Client: The target is a phosphopantetheine-binding protein from Streptomycetaceae.

Target sequence: MSSSSAEENTLRALFAEVLELEPESVGLDDDFFNLGGHSQSAIQLVVRIRSRLGVKLSVGDVFAEPTASGLATRLTRAPKASPSIRRLPRGETTT

Starting minibinder: SMLERVAELLSELFKDKAKKNGLIIEFFALPRKNEIEVKIIHKKTGERKTVYYEALIKGDSDEAMEDLLLSMYEGVEDEAENFIKKVEERQ

Backbone model:
């Protein structure tokens, strides 16, 4: 039921990746939106969290708790992410 | 429908990103099939790729729409990146 330093460091790295910052420049308590985040980057962040950490976090969670430390705590209670789409075998590459 | 709204939101979300990467990305809801069709067009070469996604989520709640939107966003990002790499390898 507790967050780990690994999860916190993963979230700091994801903040940096999404915001195009150096990883060392993102502290555990830095506010995602004060670092330059906005609605679209919050979507990108949640997508990365779901894919890399396997948990179902919402965009609303980022607005409510916009720090790496705060989100790490929310991850301990988040449900597992599950597939919402299936890529179908049809379709083609054409010119 | 929820699929049509998701397709519209995806179009908005990808507009600038596609342009920066020399792409046009078009989204078409196919509600009767419960699918979204995605066309990715490389502007310079005219090469294109079409992919289809079936929605696995039932209902029309805000949570269902968000789940679908976020999953589609991830899937399209991956497809677009792979498409660019393959087109560039042929150049």
């Amino acid at each position: 039921m507790s967050s780990s330093s690994a999860e916190e460091n993963t979230l700091r790295a994801l903040f940096a990746e999404v915001l195009e910052l150096e990883p060392e420049s993102v502290g555990l308590d830095d506010d995602f939106f004060n670092l330059g985040g906005h609605s679209q980057s919050a979507i990108q962040l949640v997508v990365r969290i779901r894919s890399r950490l396997g948990v179902k976090l919402s965009v609303g969670d980022v607005f409510a708790e916009p720090t790496a430390s705060g989100l790490a705590t929310r991850l301990t209670r988040a449900p597992k992410a599950s597939p919402s789409i299936r890529r179908l075998p049809r379709g083609e590459t054409t010119t | 429908s929820m699929l049509e709204r998701v397709a519209e939101l995806l179009s908005e979300l990808f507009k600038d990103k596609a342009k920066k990467n020399g792409l046009i990305i078009e989204f078409f809801a196919l509600p009767r099939k419960n699918e979204i069709e995605v066309k990715i067009i490389h502007k310079k070469t005219g090469e294109r790729k079409t992919v289809y996604y079936e929605a696995l989520i039932k209902g029309d709640s805000d949570e269902a729409m968000e789940d679908l939107l976020l999953s589609m966003y991830e899937g399209v990002e991956d497809e677009a990146e792979n498409f660019i790499k393959k087109v560039e390898e042929r150049q």

Consultant: Every structure and outcome here is a computed prediction, untested by experiment.

Client: What does Y52V/D67Y/F83Q do to the binder? Y52, on strand 3, pairs backbones with target L88 and rests against L88, R90 and G91. On helix 2, D67 forms salt bridges with target R50 and K56, and F83 grazes target T93.

Consultant: It is a large predicted loss, with no reliable docking. Replacing an acid between two positive side chains with a bulky ring is a plausible cause, but the three swaps cannot be separated here.

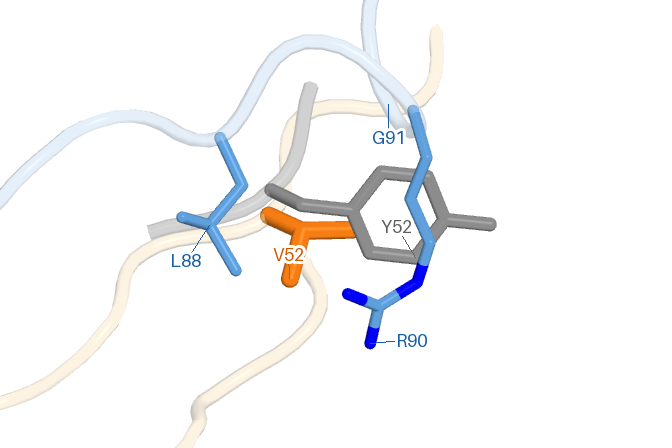
Y52V beside target L88, R90 and G91, with the old side chain gray, the new one orange and target residues blue. Only one of the repeated predictions is pictured each time, with dashes for its possible hydrogen bonds; the text counts only contacts that most of the models share.

Client: And E66S? This helix 2 glutamate lies against target S58 and hydrogen bonds to the backbone of V59.

Consultant: That swap alone is expected to hurt badly, leaving the binder's placement uncertain. Serine is probably too short to reach the backbone that glutamate holds.

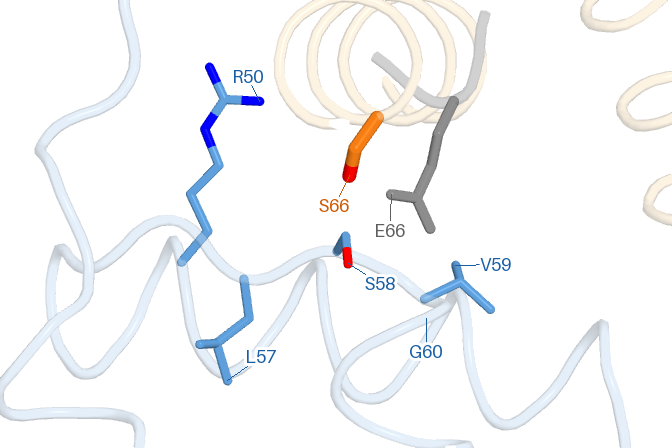
E66S with target R50, S58, V59 and G60.

Client: What about K49L/E66P/E77D? K49, on strand 3, sits near the like charge of target R87. E66 holds target S58 and V59, and E77, on helix 2, forms a salt bridge with target R48.

Consultant: The variant scores far below the incumbent, still the starting design, and yields no dependable complex. Proline cannot make E66's side-chain hydrogen bond and may distort the helix, though the other swaps could contribute.

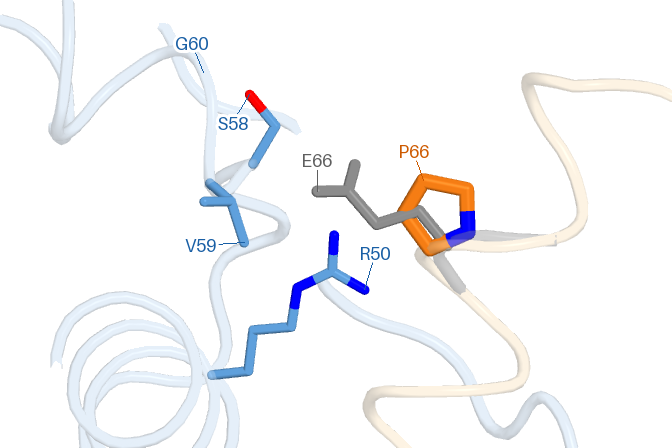
E66P, laid onto the earlier design's pose, with target R50, S58, V59 and G60.

Client: How does M72I fare? The methionine, on helix 2, touches target I85.

Consultant: Predicted binding is about the same, so the incumbent stays. Isoleucine also meets I85, and binder D67 adds a backbone hydrogen bond to target S84. Either hydrophobic side chain seems adequate.

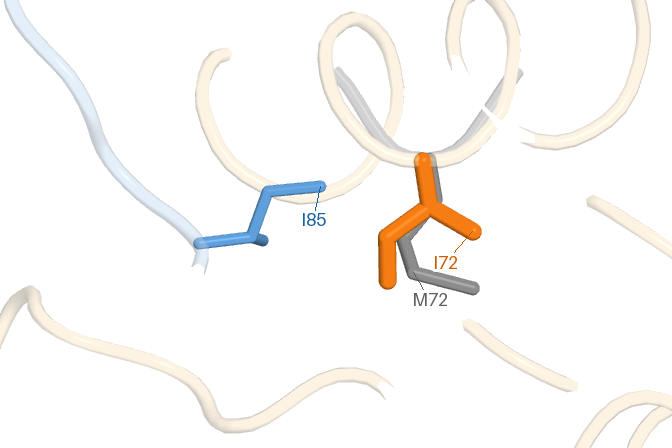
M72I next to target I85.

Client: Consider Y52F/D67E. Y52 lies along target L88, R90 and G91, while D67 bridges target R50 and K56.

Consultant: This pair is predicted to bind worse. F52 keeps the tyrosine's contacts. E67 keeps the R50 bridge and gains a backbone hydrogen bond to target S84, but loses K56. That suggests the longer acid fits less well, although neither swap is isolated.

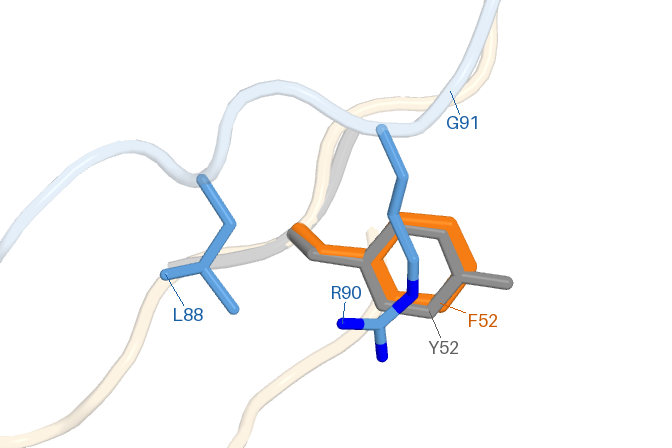
Y52F against target L88, R90 and G91.

Client: And E74P/E77L, both on helix 2? E74 leans on target V47 and hydrogen bonds to S51, and E77 pairs with target R48.

Consultant: Together they are expected to reduce affinity sharply. P74 still meets V47 but not S51, and L77 has no lasting contact. Binder D67 gains the backbone bond to target S84. A proline within the helix and the missing R48 salt bridge are both plausible causes.

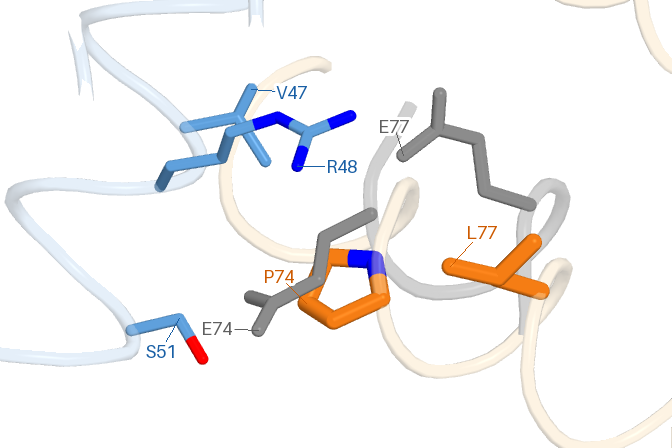
E74P and E77L near target V47, R48 and S51.

Client: What happens with S71A/K86A on helix 2? S71 hydrogen bonds to target S84 and touches I85. Binder K86 has no regular contact with the target.

Consultant: That is a predicted gain, and the variant becomes the incumbent. A71 gives up the hydrogen bond but stays against I85, while A86 remains off the interface. Alanine favors helices and may suit the nonpolar I85 better than serine, but either swap could be responsible.

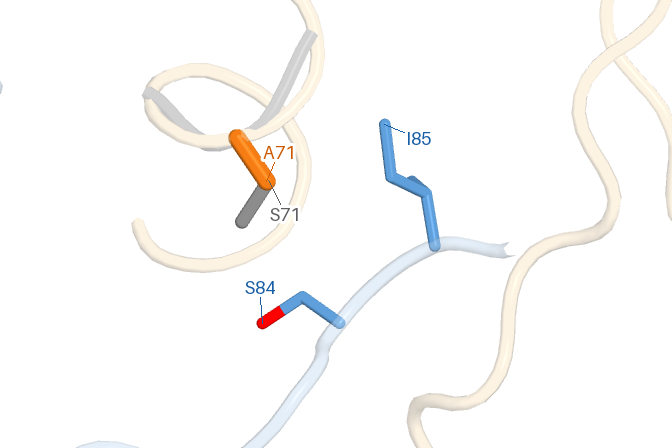
S71A beside target S84 and I85.

Client: What of E79D? This helix 2 acid lies against target R87 and forms a salt bridge with it.

Consultant: It scores level with the incumbent and is not kept. Aspartate preserves both interactions, and binder L70 picks up target I43. The length of this side chain appears to matter little.

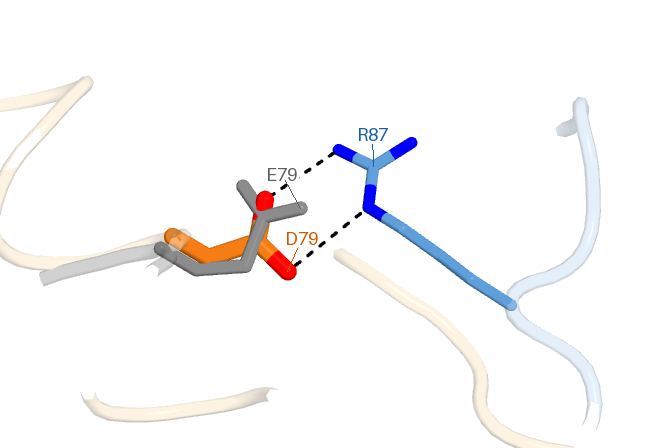
E79D with target R87.

Client: And E79R, which reverses the charge in that same salt bridge with target R87?

Consultant: Again there is no appreciable predicted change, and E79 stays. R79 rests against R87 despite their like charges, while binder K49 is no longer close to R87. The salt bridge is apparently dispensable.

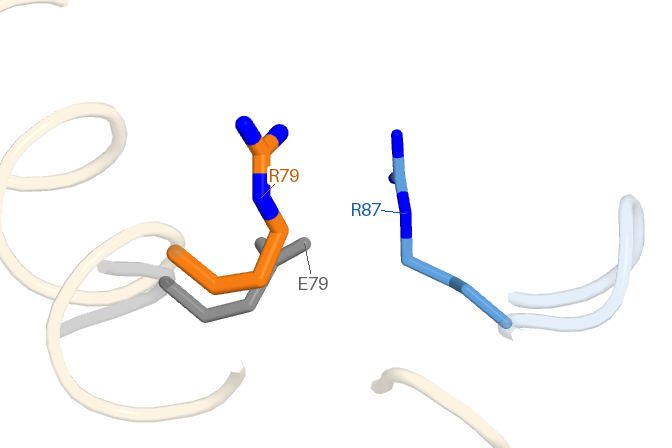
E79R with target R87.

Client: How about E54P/F83L? E54, on strand 3, pairs backbones with target R86, forms a salt bridge with it, and touches both R86 and L88. F83 has only a glancing contact with target T93.

Consultant: The predicted loss is large, and no convincing pose emerges. Proline lacks the amide hydrogen used in strand pairing, so it likely disrupts the pairing with R86. An effect of F83L on the binder's own fold is also possible.

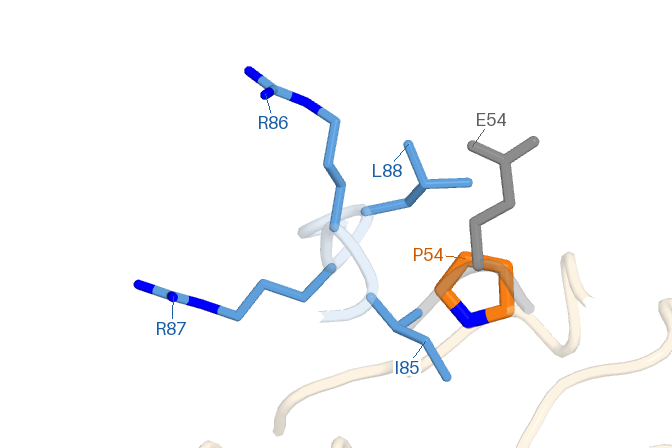
E54P alongside target I85, R86, R87 and L88.

Client: What does L13Y/Y52K/Y73L do? L13, on helix 1, touches target I43 and has a backbone hydrogen bond to Q40. Y52 covers target L88, R90 and G91. Y73, on helix 2, contacts target I43 and Q44, hydrogen bonding to Q44.

Consultant: It scores below the incumbent. Y13 touches only Q40, L73 just brushes I43, and K52 keeps only its L88 interactions. Binder E35 also loses its salt bridge to target R90, K33 is no longer near R90, and binder E47 leaves target T95. Thinner coverage of I43 and Q44 may matter, as may a lysine near R90.

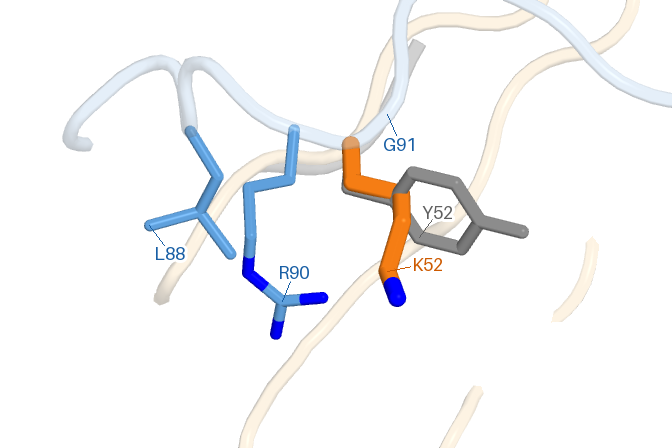
Y52K near target L88, R90 and G91.

Client: And L13A/E63M? L13 meets target Q40 and I43, while E63, on helix 2, lies against target K56 in a salt bridge.

Consultant: This variant is predicted to bind much worse. A13 retains the backbone bond to Q40 but no longer reaches I43, and M63 has no stable contact. A hydrophobic contact and a charge pair disappear together, and either could account for the drop.

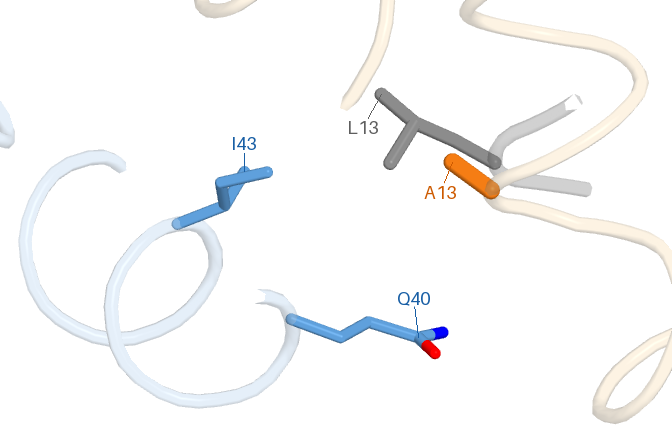
L13A with target Q40 and I43.

Client: What about D67H alone, at the aspartate bridging target R50 and K56?

Consultant: Expect it to hurt severely, as the binder has no well-defined placement. Histidine is larger and lacks the negative charge. With tyrosine and glutamate here also appearing in lower-scoring variants, the site seems to want a short acid.

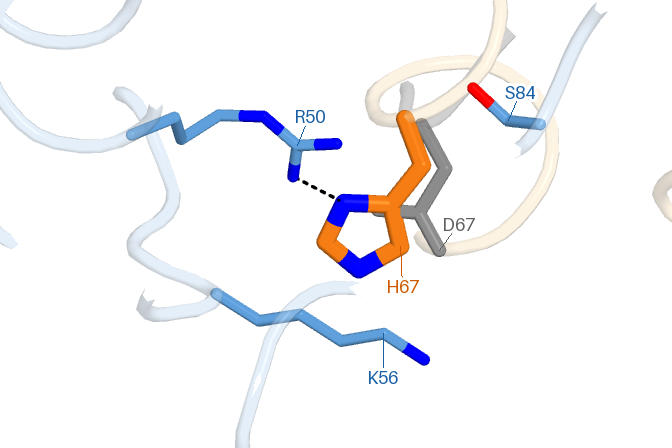
D67H among target R50, K56 and S84.

Client: Take E66D/A71G. E66 touches target S58 and bonds to the V59 backbone, and A71 sits against target I85.

Consultant: It falls far below the incumbent in the predictions. D66 loses V59 and only skims S58, while G71 hardly reaches target S84 and I85. Binder E74 loses its bond to target S51, though binder D67 and L70 gain target S84 and V46, respectively. As with serine, position 66 seems to need more reach than charge alone supplies, and glycine may also loosen the helix.

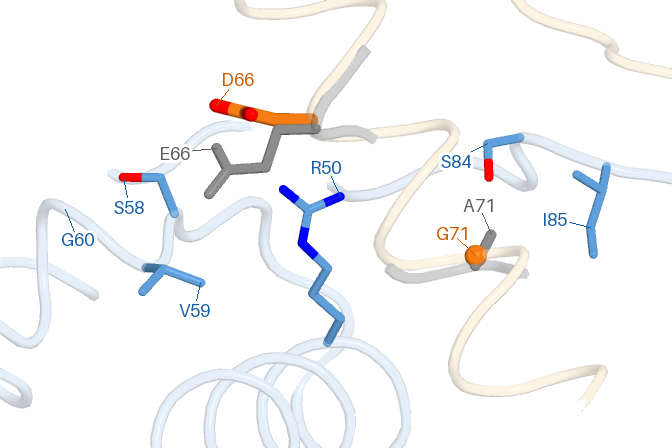
E66D and A71G with target R50, S58, V59, G60, S84 and I85.

Client: And G75A? This helix 2 glycine makes no consistent contact with the target.

Consultant: The swap is expected to enhance affinity, giving a new incumbent. A75 lightly touches target I85, and binder E79 stops resting against target R87. So small a new contact explains little, and alanine may mainly be steadying the helix.

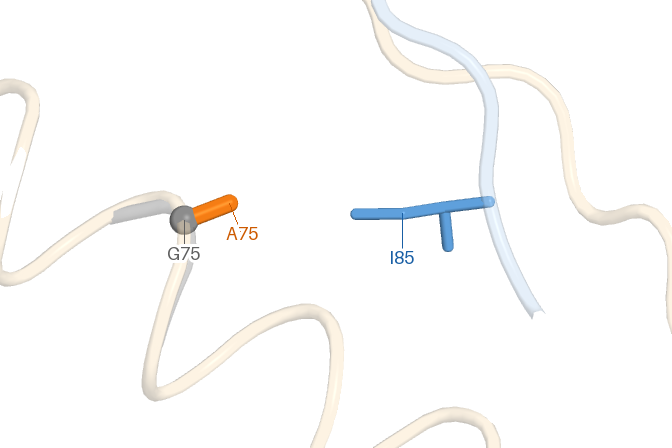
G75A near target I85.

Client: How does K17L/T50S/I57V compare? K17, on helix 1, grazes target Q44. T50, on strand 3, pairs backbones with target E92, and I57, in a loop, touches target S84.

Consultant: It scores above the incumbent, and all three swaps carry forward. L17 has no persistent contact, S50 and V57 keep their predecessors' interactions, and binder E54 now also lies against target R86. These modest changes do not clearly explain the gain or single out a swap.

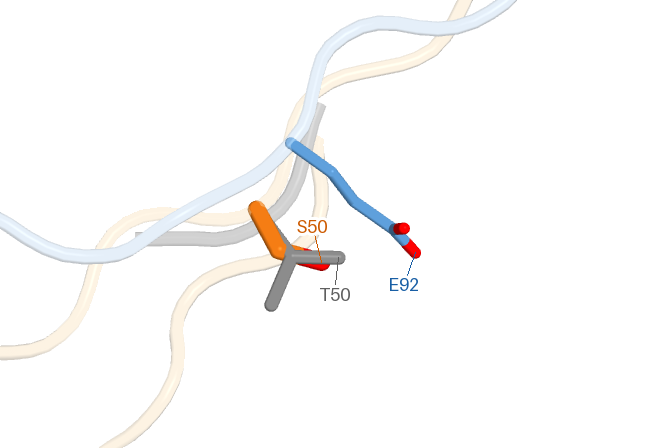
T50S beside target E92.

Client: What about E54Q? The glutamate has backbone pairing and a salt bridge with target R86, and touches R86 and L88.

Consultant: Predicted affinity hardly moves, so E54 remains. Glutamine keeps the backbone pairing and the L88 contact, and offers R86 a hydrogen bond in place of the salt bridge. Set beside the proline variant, this suggests the backbone matters more than the charge.

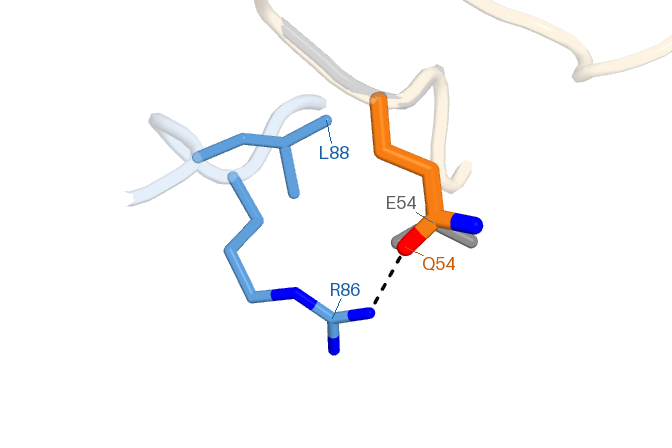
E54Q with target R86 and L88.

Client: And Y52V by itself? The tyrosine still pairs backbones with target L88 and covers L88, R90 and G91.

Consultant: It is a predicted tie, and the incumbent stands. Valine keeps the pairing and touches L88 and G91, but not R90. Binder E47 and R48 lose their contact with target T95 and backbone pairing with T94, respectively. The ring seems optional, which points toward D67Y or F83Q in the earlier triple swap, though the background has since changed.

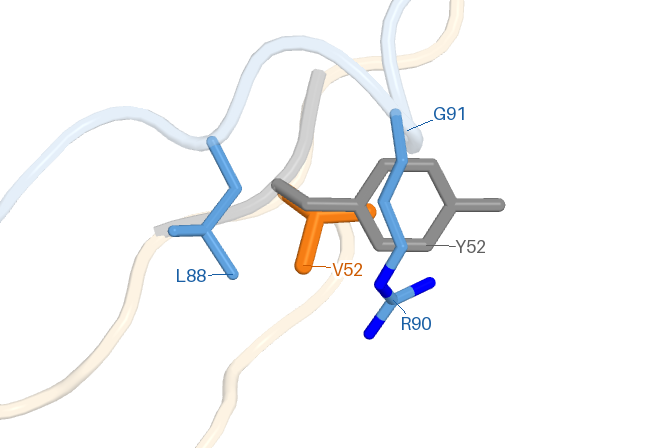
Y52V against target L88, R90 and G91.

Client: What does D16E/E74G/E81K do? D16, on helix 1, and E81, on helix 2, have no sustained target contacts. E74 touches target V47 and bonds to S51.

Consultant: The variant scores about even and is not adopted. E16 and K81 stay off the interface, while G74 scarcely meets V47 and loses S51. That hydrogen bond looks expendable, so the earlier E74P/E77L loss more likely reflects the proline or the missing R48 bridge.

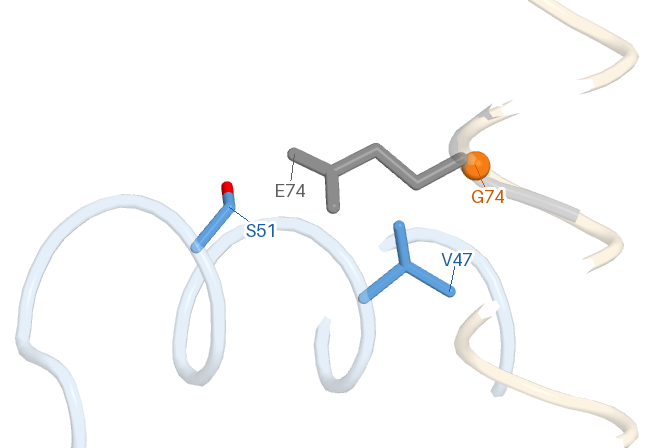
E74G near target V47 and S51.

Client: Which design comes out best overall?

Consultant: The one carrying K17L/T50S/I57V/S71A/G75A/K86A. It is predicted to bind far better than the start, with a confidently modelled interface.

Its sequence: SMLERVAELLSELFKDLAKKNGLIIEFFALPRKNEIEVKIIHKKTGERKSVYYEALVKGDSDEAMEDLLLAMYEAVEDEAENFIKAVEERQ

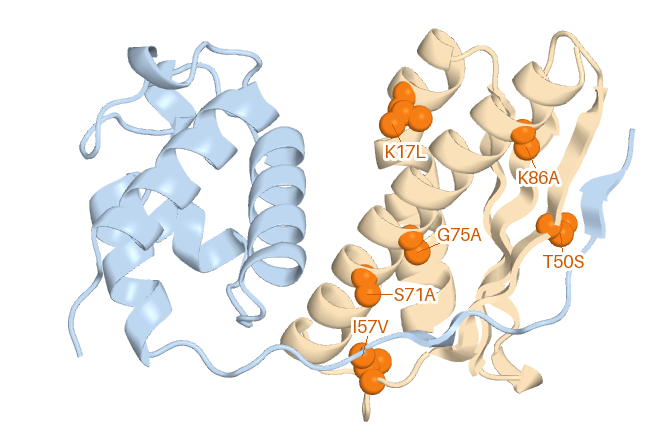
The whole final complex, with the target pale blue, the binder pale orange and side chains that differ from the start as orange spheres.

Client: So what does this target want from a binder?

Consultant: The predictions favor a strand and adjoining loop that pair backbones with the target, through binder R48, S50, Y52, E54 and L56 against target T94, E92, L88, R86 and S84. Side chains there have some freedom, since valine serves at 52 and glutamine at 54.

On helix 2, they most clearly favor a long glutamate at 66, reaching the backbone of target V59, and a short aspartate at 67, between target R50 and K56. Around target I85, they favor alanine at 75, probably alanine at 71, and methionine or isoleucine at 72. Binder L13 and Y73 over target I43, and the E63 and E77 salt bridges to target K56 and R48, look worth keeping, though they change only in combined variants. The acids at 74 and 79 appear negotiable.

The predictions argue against shortening 66, enlarging or neutralizing 67, and placing proline in the pairing strand or the contacting helix.